# Editing an antibody against a Rhodococcus DUF3168 protein

The target is a DUF3168 domain-containing protein from an unclassified Rhodococcus.

Target sequence, possibly a single domain: MTFPDVLALLCESMTAELGVRTVTDLPPDFTPPIIQVVTIDDIPRDKPFNGRHLRTTVSVDVLYFGLKSGPDPLADLRALAERGSDWLNNWRADGIVVDERTRPVRRPDYNPKVLRYGGVVDFLCKPL

Starting antibody Fv, with heavy and light chains each numbered sequentially: VH: QVQLKQSDAELVKPGASVKISCKASGYTFTDAVYHWVKQKPEQGLDWIGYIDSEGGDIKYNEKFKDKVTLTADKSSSTASMHLNSLTSEDSAVYFCKRVHLGEQYWGQGTTLTVSS VL: DILMTQSHKFMSTSVGDRVSITCKASQDVHNNLAWYQQKPGRSPKVLIYSASSRDTGVPDRFTGSGSGTDFTLTISNVQSEDLTDYFCQQLYRSPFTFGVGTKLELK

Predicted complex (target, then binder):
């Protein structure tokens, strides 16, 4: 029995269904819009049984990137982030319970041409 | 309005190669994921794979991995599917589908006939 | 690969009736299921996504239900334009497989 690979499942499903490229690592020359999923923590929730944990929480920062271009780029980014949050809240996967910790909010980027939103999602995982 | 226009029907000989294109109208080609689907007469649909509009994220159904190559060309607003070593089993209607923020738009389909 | 089974290739009904089309997945796909309508010579059109959510502009007579492995598309008050083909597709894990389809015919 092994824990599900949350990020691999998430990136594939989100790219295919939402139609926005979703990655763990930003390409060096990425072009927004893009979604990055970053593991913040992976925390055991139980005492080990036979030397193995049976419950963990994987906390993921979900980052939505947009360009400062077009007639209303902040509205476009907010729409992306809202659709991403809605999609995550309805996403179901084996051995995973989704618990949105924070709604996506504006997160400034050092690159002034890039707009960014971010939210934290907890994935409560059990072995398959 | 967003429209997807696929290339015209093709009649080709076994062993040849063909490229089926899917061109987006307007400025909406980018920021999307393009799926390809095969449909033979009186059969269901087979999912072939997807490619993002920048061409950096490609996923193939293993069944088609050696048959199909997907590409995307941002400058021409075109997603393309290359099929090699054609046989009669490749005769089908091929669809592209654009997905963006969960919304789907389908091309009109391209009929491929492989005949000696 | 996840096999999607539509047990009835053909179903007969009458205008005004209620009909239910079924789709079964070979493993749990949770709510990651879409329903499509396809008219002869046309491309598929999505009716239902996420098992039960109607796409924009889809009439209220189309209802998706189920989760896990067993899914149903119900058409209430069948109209003549509804007498065509319907496919399910799982979107949980690639390859994103389709059912073989169910053709709805006039009784």
């Amino acid at each position: 029995m092994t824990f599900p690979d949350v990020l691999a499942l998430l990136c594939e499903s989100m790219t295919a269904e939402l139609g926005v490229r979703t990655v763990t690592d930003l390409p060096p020359d990425f072009t927004p819009p893009i979604i990055q999923v970053v593991t913040i923590d992976d925390i055991p929730r139980d005492k080990p049984f036979n030397g193995r944990h049976l419950r963990t929480t994987v906390s993921v920062d979900v980052l939505y990137f947009g360009l400062k271009s077009g007639p209303d780029p902040l509205a476009d980014l907010r729409a992306l982030a809202e659709r991403g949050s809605d999609w995550l809240n309805n996403w179901r996967a084996d051995g995973i319970v989704v618990d949105e910790r924070t709604r996506p909010v504006r997160r400034p980027d050092y690159n002034p041409k890039v707009l960014r939103y971010g939210g934290v999602v907890d994935f409560l995982c059990k072995p398959l | 309005q967003v429209q997807l226009k696929q290339s015209d029907a093709e009649l080709v000989k076994p062993g040849a190669s063909v490229k089926i294109s899917c061109k987006a109208s307007g400025y909406t080609f980018t920021d999307a994921v393009y799926h390809w689907v095969k449909q033979k007469p009186e059969q269901g649909l087979d999912w072939i794979g997807y490619i993002d509009s920048e061409g950096g994220d490609i996923k193939y159904n293993e069944k088609f991995k050696d048959k199909v190559t997907l590409t995307a060309d941002k400058s021409s607003s075109t997603a393309s599917m290359h099929l090699n070593s054609l046989t009669s089993e490749d005769s089908a209607v091929y669809f592209c589908k654009r997905v963006h923020l969960g919304e789907q738009y389908w091309g009109q389909g391209t009929t491929l006939t492989v005949s000696s | 690969d996840i096999l999607m089974t539509q047990s009835h290739k053909f179903m007969s009904t009458s205008v005004g009736d209620r009909v239910s089309i079924t789709c079964k997945a070979s493993q749990d796909v949770h709510n990651n299921l879409a329903w499509y309508q396809q008219k002869p010579g046309r491309s598929p059109k999505v009716l239902i996504y996420s098992a039960s959510s109607r796409d924009t502009g889809v009439p209220d007579r189309f209802t998706g239900s189920g989760s896990g492995t067993d899914f149903t598309l119900t058409i209430s008050n069948v109209q003549s334009e509804d007498l065509t083909d319907y496919f399910c597709q799982q979107l949980y894990r690639s390859p994103f497989t389709f059912g073989v389809g169910t053709k709805l015919e006039l009784k």

All structures here are predicted, and every verdict on binding is computed from them rather than measured.

## Design 1

Heavy D31Y with light F96D gives a large predicted loss against the starting design. Heavy 31, in CDR-H1, moves from target P33 to G19, V20 and R21. In CDR-L3, light F96 rests against target E12 and A16, whereas aspartate finds no stable partner. An acid plausibly suits this partly acidic patch poorly, though either edit could be responsible. Neither is kept.

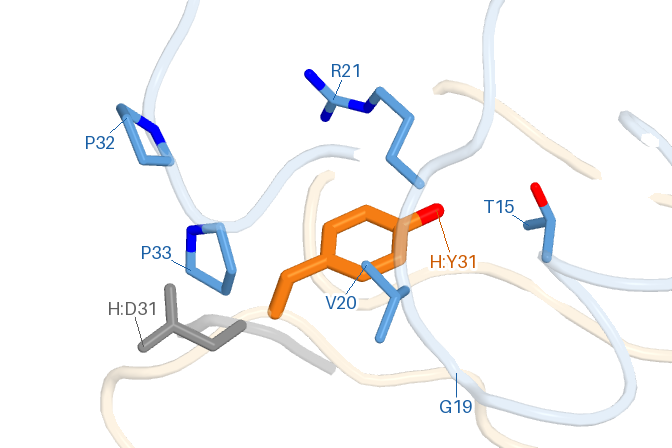
Heavy D31Y near target G19, V20, R21 and P33, with the old side chain gray, the new one orange and target residues blue. Dashes in these pictures mark polar contacts in a single prediction; the discussion ignores those that don't recur across predictions.

## Design 2

Heavy G56I and light Y92K together are favored by the calculation over the start. In CDR-H2, heavy 56 trades a backbone hydrogen bond to target R21 for packing against it. Light 92 gives up target A93 and hydrogen bonds to S13 and D94, forming a salt bridge with D94 instead. Added nonpolar contact and complementary charge could both help. This becomes the best design so far.

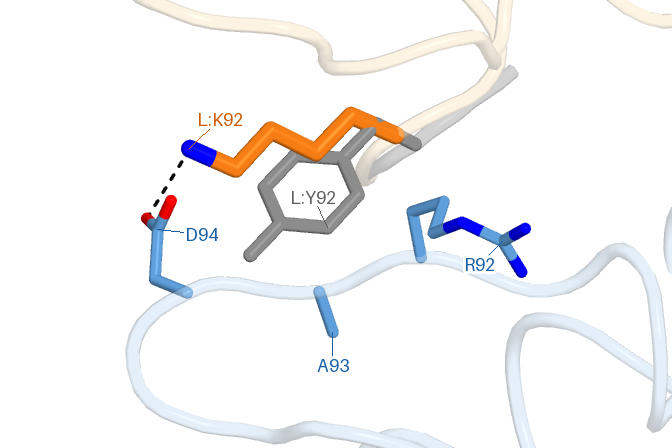
Light Y92K beside target R92, A93 and D94.

## Design 3

With heavy H100Y and G102Q, both in CDR-H3, the antibody is more likely to bind, by the model, than design 2. Histidine only grazes target L18 and G19, while tyrosine lies against V20 and P33. Glutamine preserves glycine's backbone hydrogen bond to target L18 and adds packing on L18 and W87. Both seem to cover more hydrophobic surface, and both carry forward.

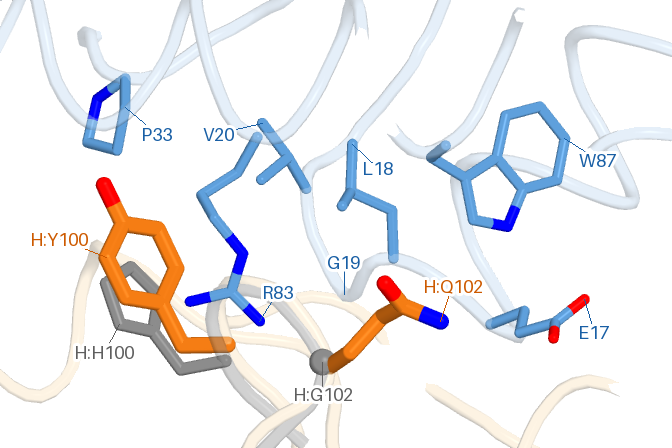
Heavy G102Q and H100Y among target L18, V20, P33 and W87.

## Design 4

Heavy T30S plus E54D leaves predicted binding about level with design 3. Either residue at heavy 30 merely brushes target P33. Shortening heavy 54 reduces its packing on target T31 to a glancing touch there and at R21, suggesting that contact matters little. Design 3 stays.

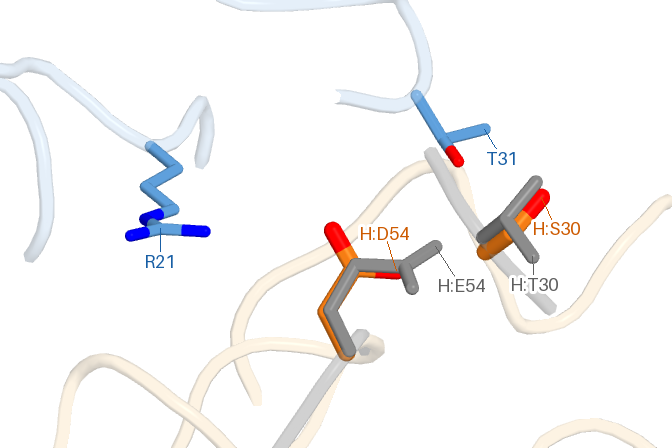
Heavy E54D and T30S, shown with target R21 and T31.

## Design 5

Pairing heavy L101I with light S50Y is predicted to impair binding relative to design 3. Isoleucine retains leucine's backbone hydrogen bonds to target L18 and R83 and its packing on L80 and R83. Light 50, in CDR-L2, goes from skimming target E17 to lying against W87 and N90. These contacts do not explain the loss, and both edits are dropped.

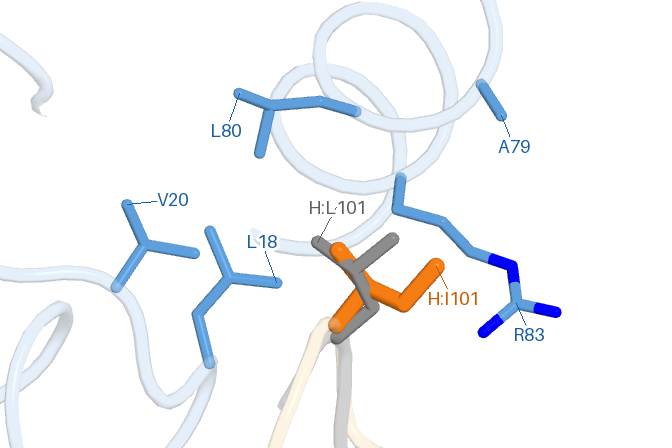
Heavy L101I near target L18, L80 and R83.

## Design 6

The calculation disfavors heavy H35W with light H30Y compared with design 3. Tryptophan, like histidine, contacts target A16 and hydrogen-bonds to its backbone. In CDR-L1, tyrosine keeps a hydrogen bond to target D94 but loses the one to its backbone, and light N31 slips off target R92. The smaller histidines may fit more precisely, and they stay.

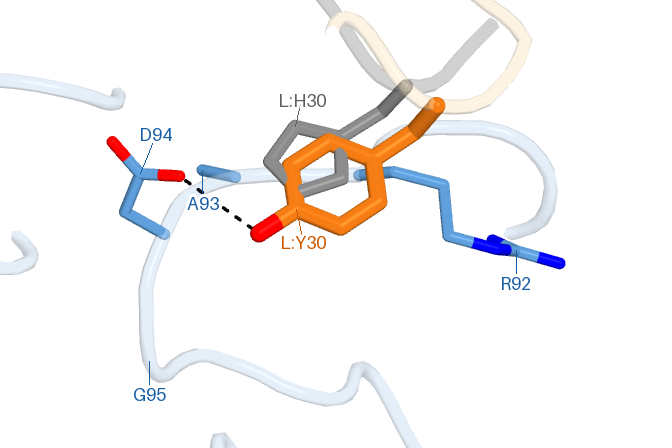
Light H30Y beside target R92, A93 and D94.

## Design 7

Heavy L101Y and light L91I make binding far less likely, by the model, than in design 3. Light 91 still meets target E17. Heavy 101 keeps its backbone bonds, but its packing shifts from target R83 to V20, while heavy Y100 loses V20 and heavy Q102 loses W87. The ring may displace its neighbors. Neither edit survives.

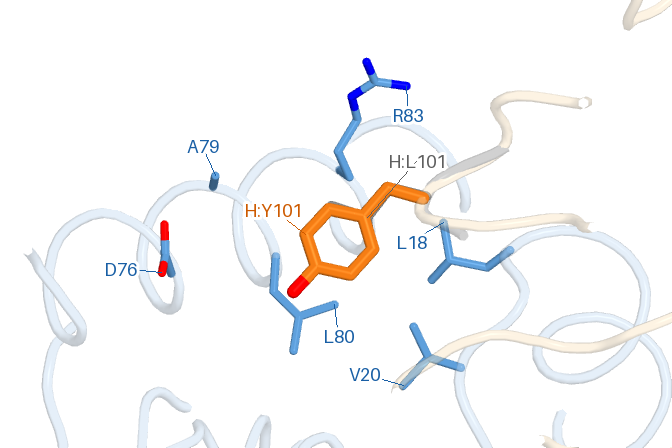
Heavy L101Y among target L18, V20, L80 and R83.

## Design 8

Heavy V33L with I56M brings a large predicted loss against design 3. Heavy 33 still sits on target T15 and G19, and heavy 56 on R21, but heavy H35 loses both its packing and its hydrogen bond at target A16. The longer leucine may hold CDR-H1 away from that helix. The pair is discarded.

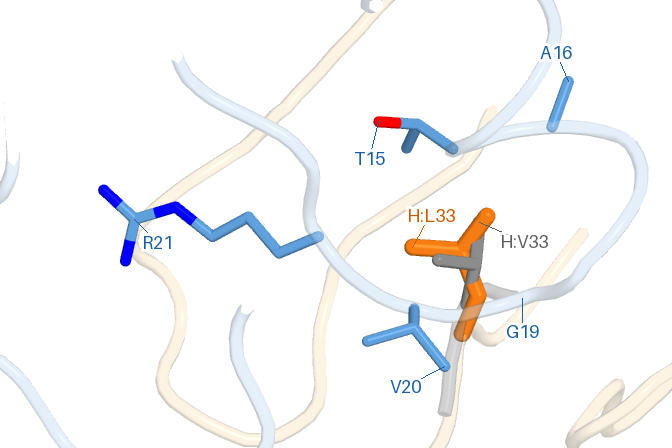
Heavy V33L facing target T15, A16 and G19.

## Design 9

Heavy V33W plus K59R is strongly disfavored by the calculation, so design 3 stands. The model cannot place this antibody reliably, leaving unknown what replaces valine's fit against target T15 and G19 or lysine's salt bridge to E12. Arginine preserves the charge, which makes tryptophan's bulk the likelier suspect.

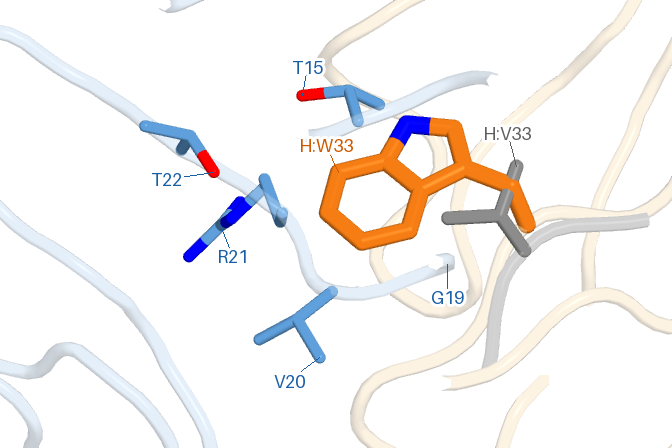
Heavy V33W laid onto the earlier design's pose, near target T15, G19 and R21.

## Design 10

Heavy E54D, now with light S53T, makes no appreciable predicted difference from design 3, which is retained. Heavy 54 again loosens its contact with target T31, and neither residue at light 53 engages the target consistently. Both positions look peripheral.

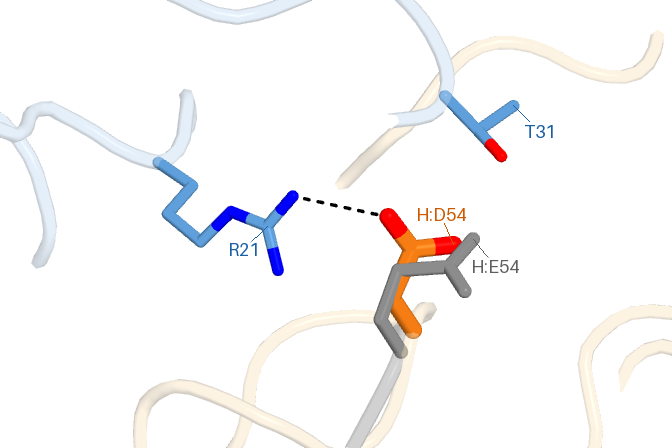
Heavy E54D near target R21 and T31.

## Design 11

Heavy V33I and Y100P are predicted to impair binding severely relative to design 3, and are not kept. No trustworthy pose emerges. Isoleucine adds bulk where valine meets target T15 and G19, while proline removes the ring covering V20 and P33 and constrains the CDR-H3 backbone. Either could disturb the fit.

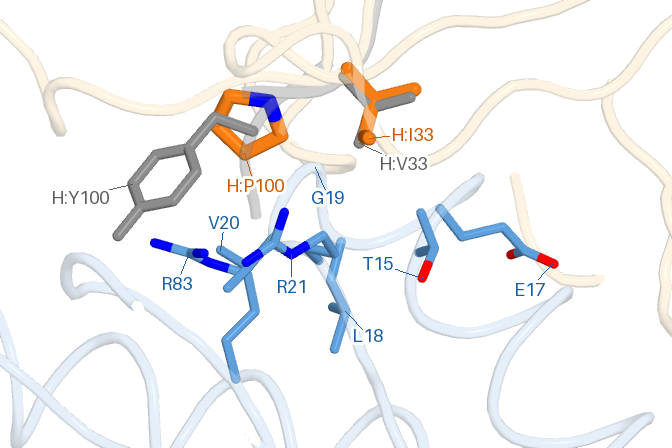
Heavy V33I and Y100P with target T15, L18, G19 and V20.

## Design 12

The model rates heavy Y100V with light S94D far less likely to bind than design 3. Valine leaves target V20 and P33, only brushing L18. Light 94 swaps a hydrogen bond to target E12 for a nearby like charge, and heavy K59 loses its salt bridge there. Lost packing and repulsion probably combine, and design 3 remains.

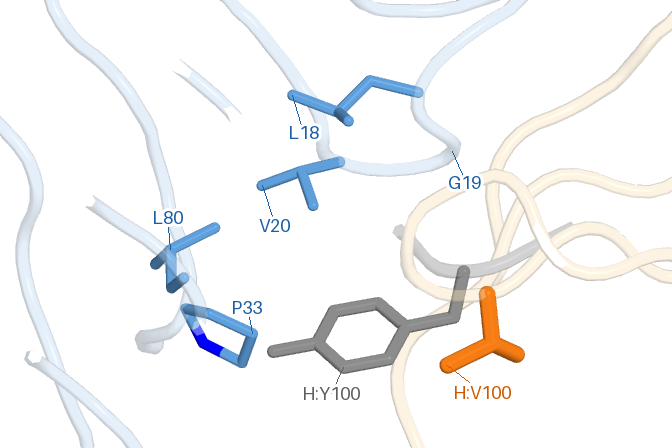
Heavy Y100V near target L18, V20 and P33.

## Design 13

A large predicted loss against design 3 follows heavy D52Q with Y100N. The binding pose is too uncertain to read. Glutamine cannot reproduce aspartate's salt bridge to target R21, and asparagine offers little hydrophobic surface for V20 and P33, so either change may matter. Both are set aside.

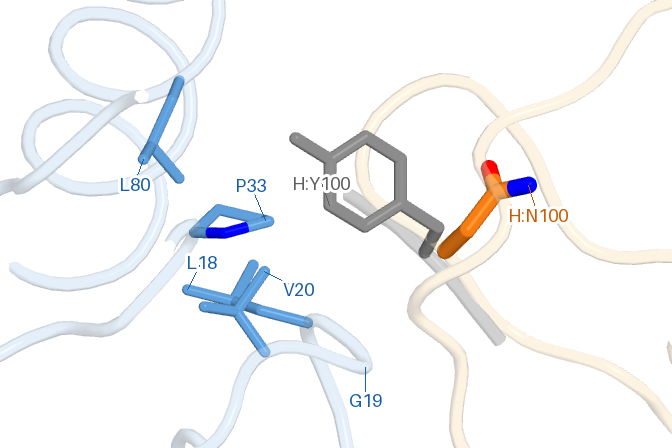
Heavy Y100N with target L18, V20 and P33.

## Design 14

Heavy D31N with V99I yields a predicted gain over design 3. Asparagine stays on target P33 and adds a hydrogen bond to the backbone of T31, plausibly because its amide can donate one where aspartate cannot. Heavy T30 also settles against target P33, while heavy 99 still meets G19. The edits cannot be credited separately, and both enter the best design so far.

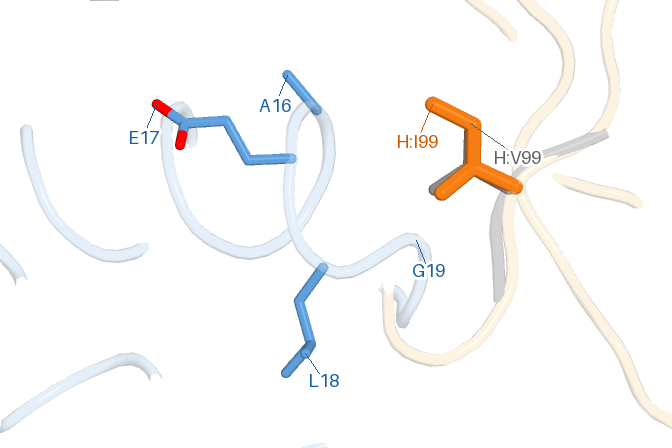
Heavy V99I beside target L18 and G19.

## Design 15

Heavy K59Y and light F96L leave the antibody about as likely to bind, by the model, as design 14. The salt bridge to target E12 and the packing on A16 both fade to faint contacts. Neither appears essential here, but design 14 stays.

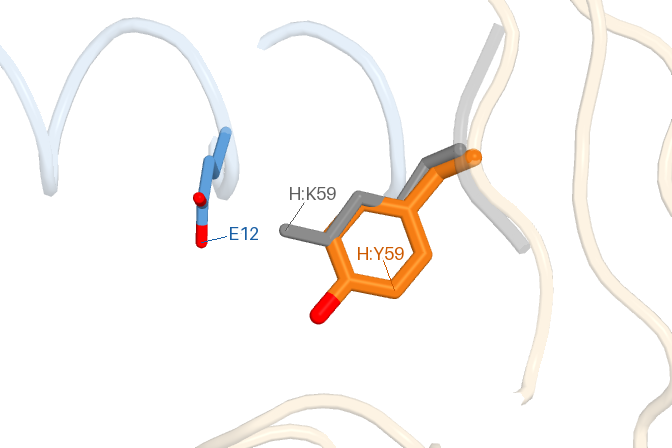
Heavy K59Y next to target E12.

## Design 16

Heavy Y100R with light S50N is disfavored by the calculation against design 14, and is not adopted. Light 50 hardly reaches target N90 either way. Arginine abandons target V20 and P33, merely skimming L18 and G19, and heavy T30 and N31 lose their respective contacts with target P33 and T31. The tyrosine may help seat CDR-H1 as well.

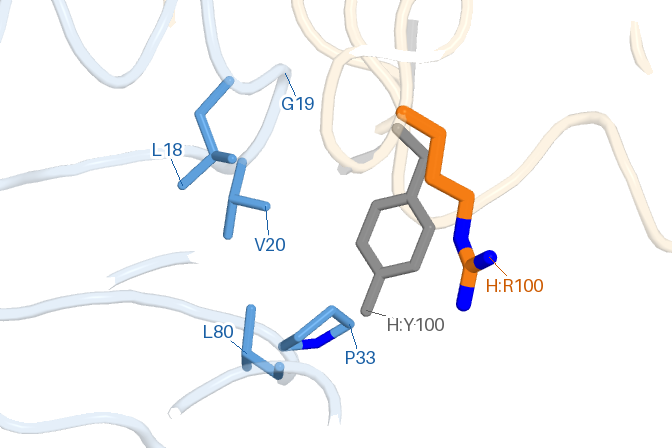
Heavy Y100R near target L18, G19, V20 and P33.

## What the predictions favor

Design 14 is the best overall, with a confidently modelled interface and a large predicted gain over the start. It carries heavy D31N, G56I, V99I, H100Y and G102Q, plus light Y92K.

Final sequence: VH: QVQLKQSDAELVKPGASVKISCKASGYTFTNAVYHWVKQKPEQGLDWIGYIDSEGIDIKYNEKFKDKVTLTADKSSSTASMHLNSLTSEDSAVYFCKRIYLQEQYWGQGTTLTVSS VL: DILMTQSHKFMSTSVGDRVSITCKASQDVHNNLAWYQQKPGRSPKVLIYSASSRDTGVPDRFTGSGSGTDFTLTISNVQSEDLTDYFCQQLKRSPFTFGVGTKLELK

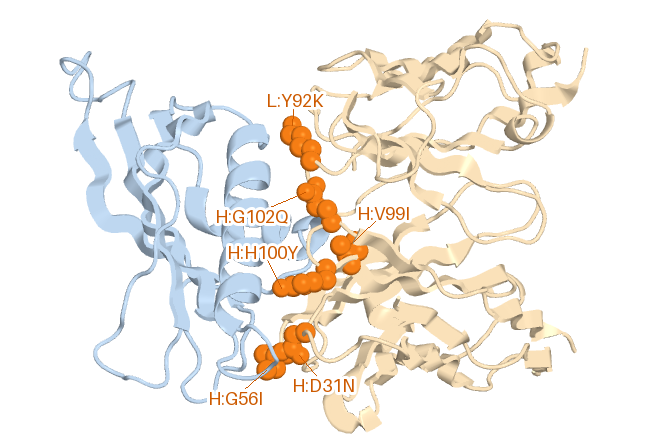
The final complex, with the target pale blue, the antibody pale orange and side chains that differ from the start as orange spheres.

Since edits come in pairs, preferences at single positions are inferences. The predictions favor a CDR-H3 whose backbone hydrogen-bonds to target L18, with tyrosine at heavy 100 covering target V20 and P33, leucine at heavy 101 against L80 and R83, and glutamine at heavy 102 reaching W87.

Against target T15, A16 and G19, they favor compact heavy V33 and H35, with heavy I99 alongside. Target R21 suits acidic heavy D52 and nonpolar heavy I56, and the backbone of target T31 suits a donor such as heavy N31. Target D94 pairs well with light H30 for hydrogen bonding and light K92 for charge.

The calculations argue against enlarging heavy 33 or 35, replacing heavy Y100 or L101, and putting acids at light 94 or 96 near target E12. Heavy 30 and 54 and light 53 appear tolerant of conservative edits.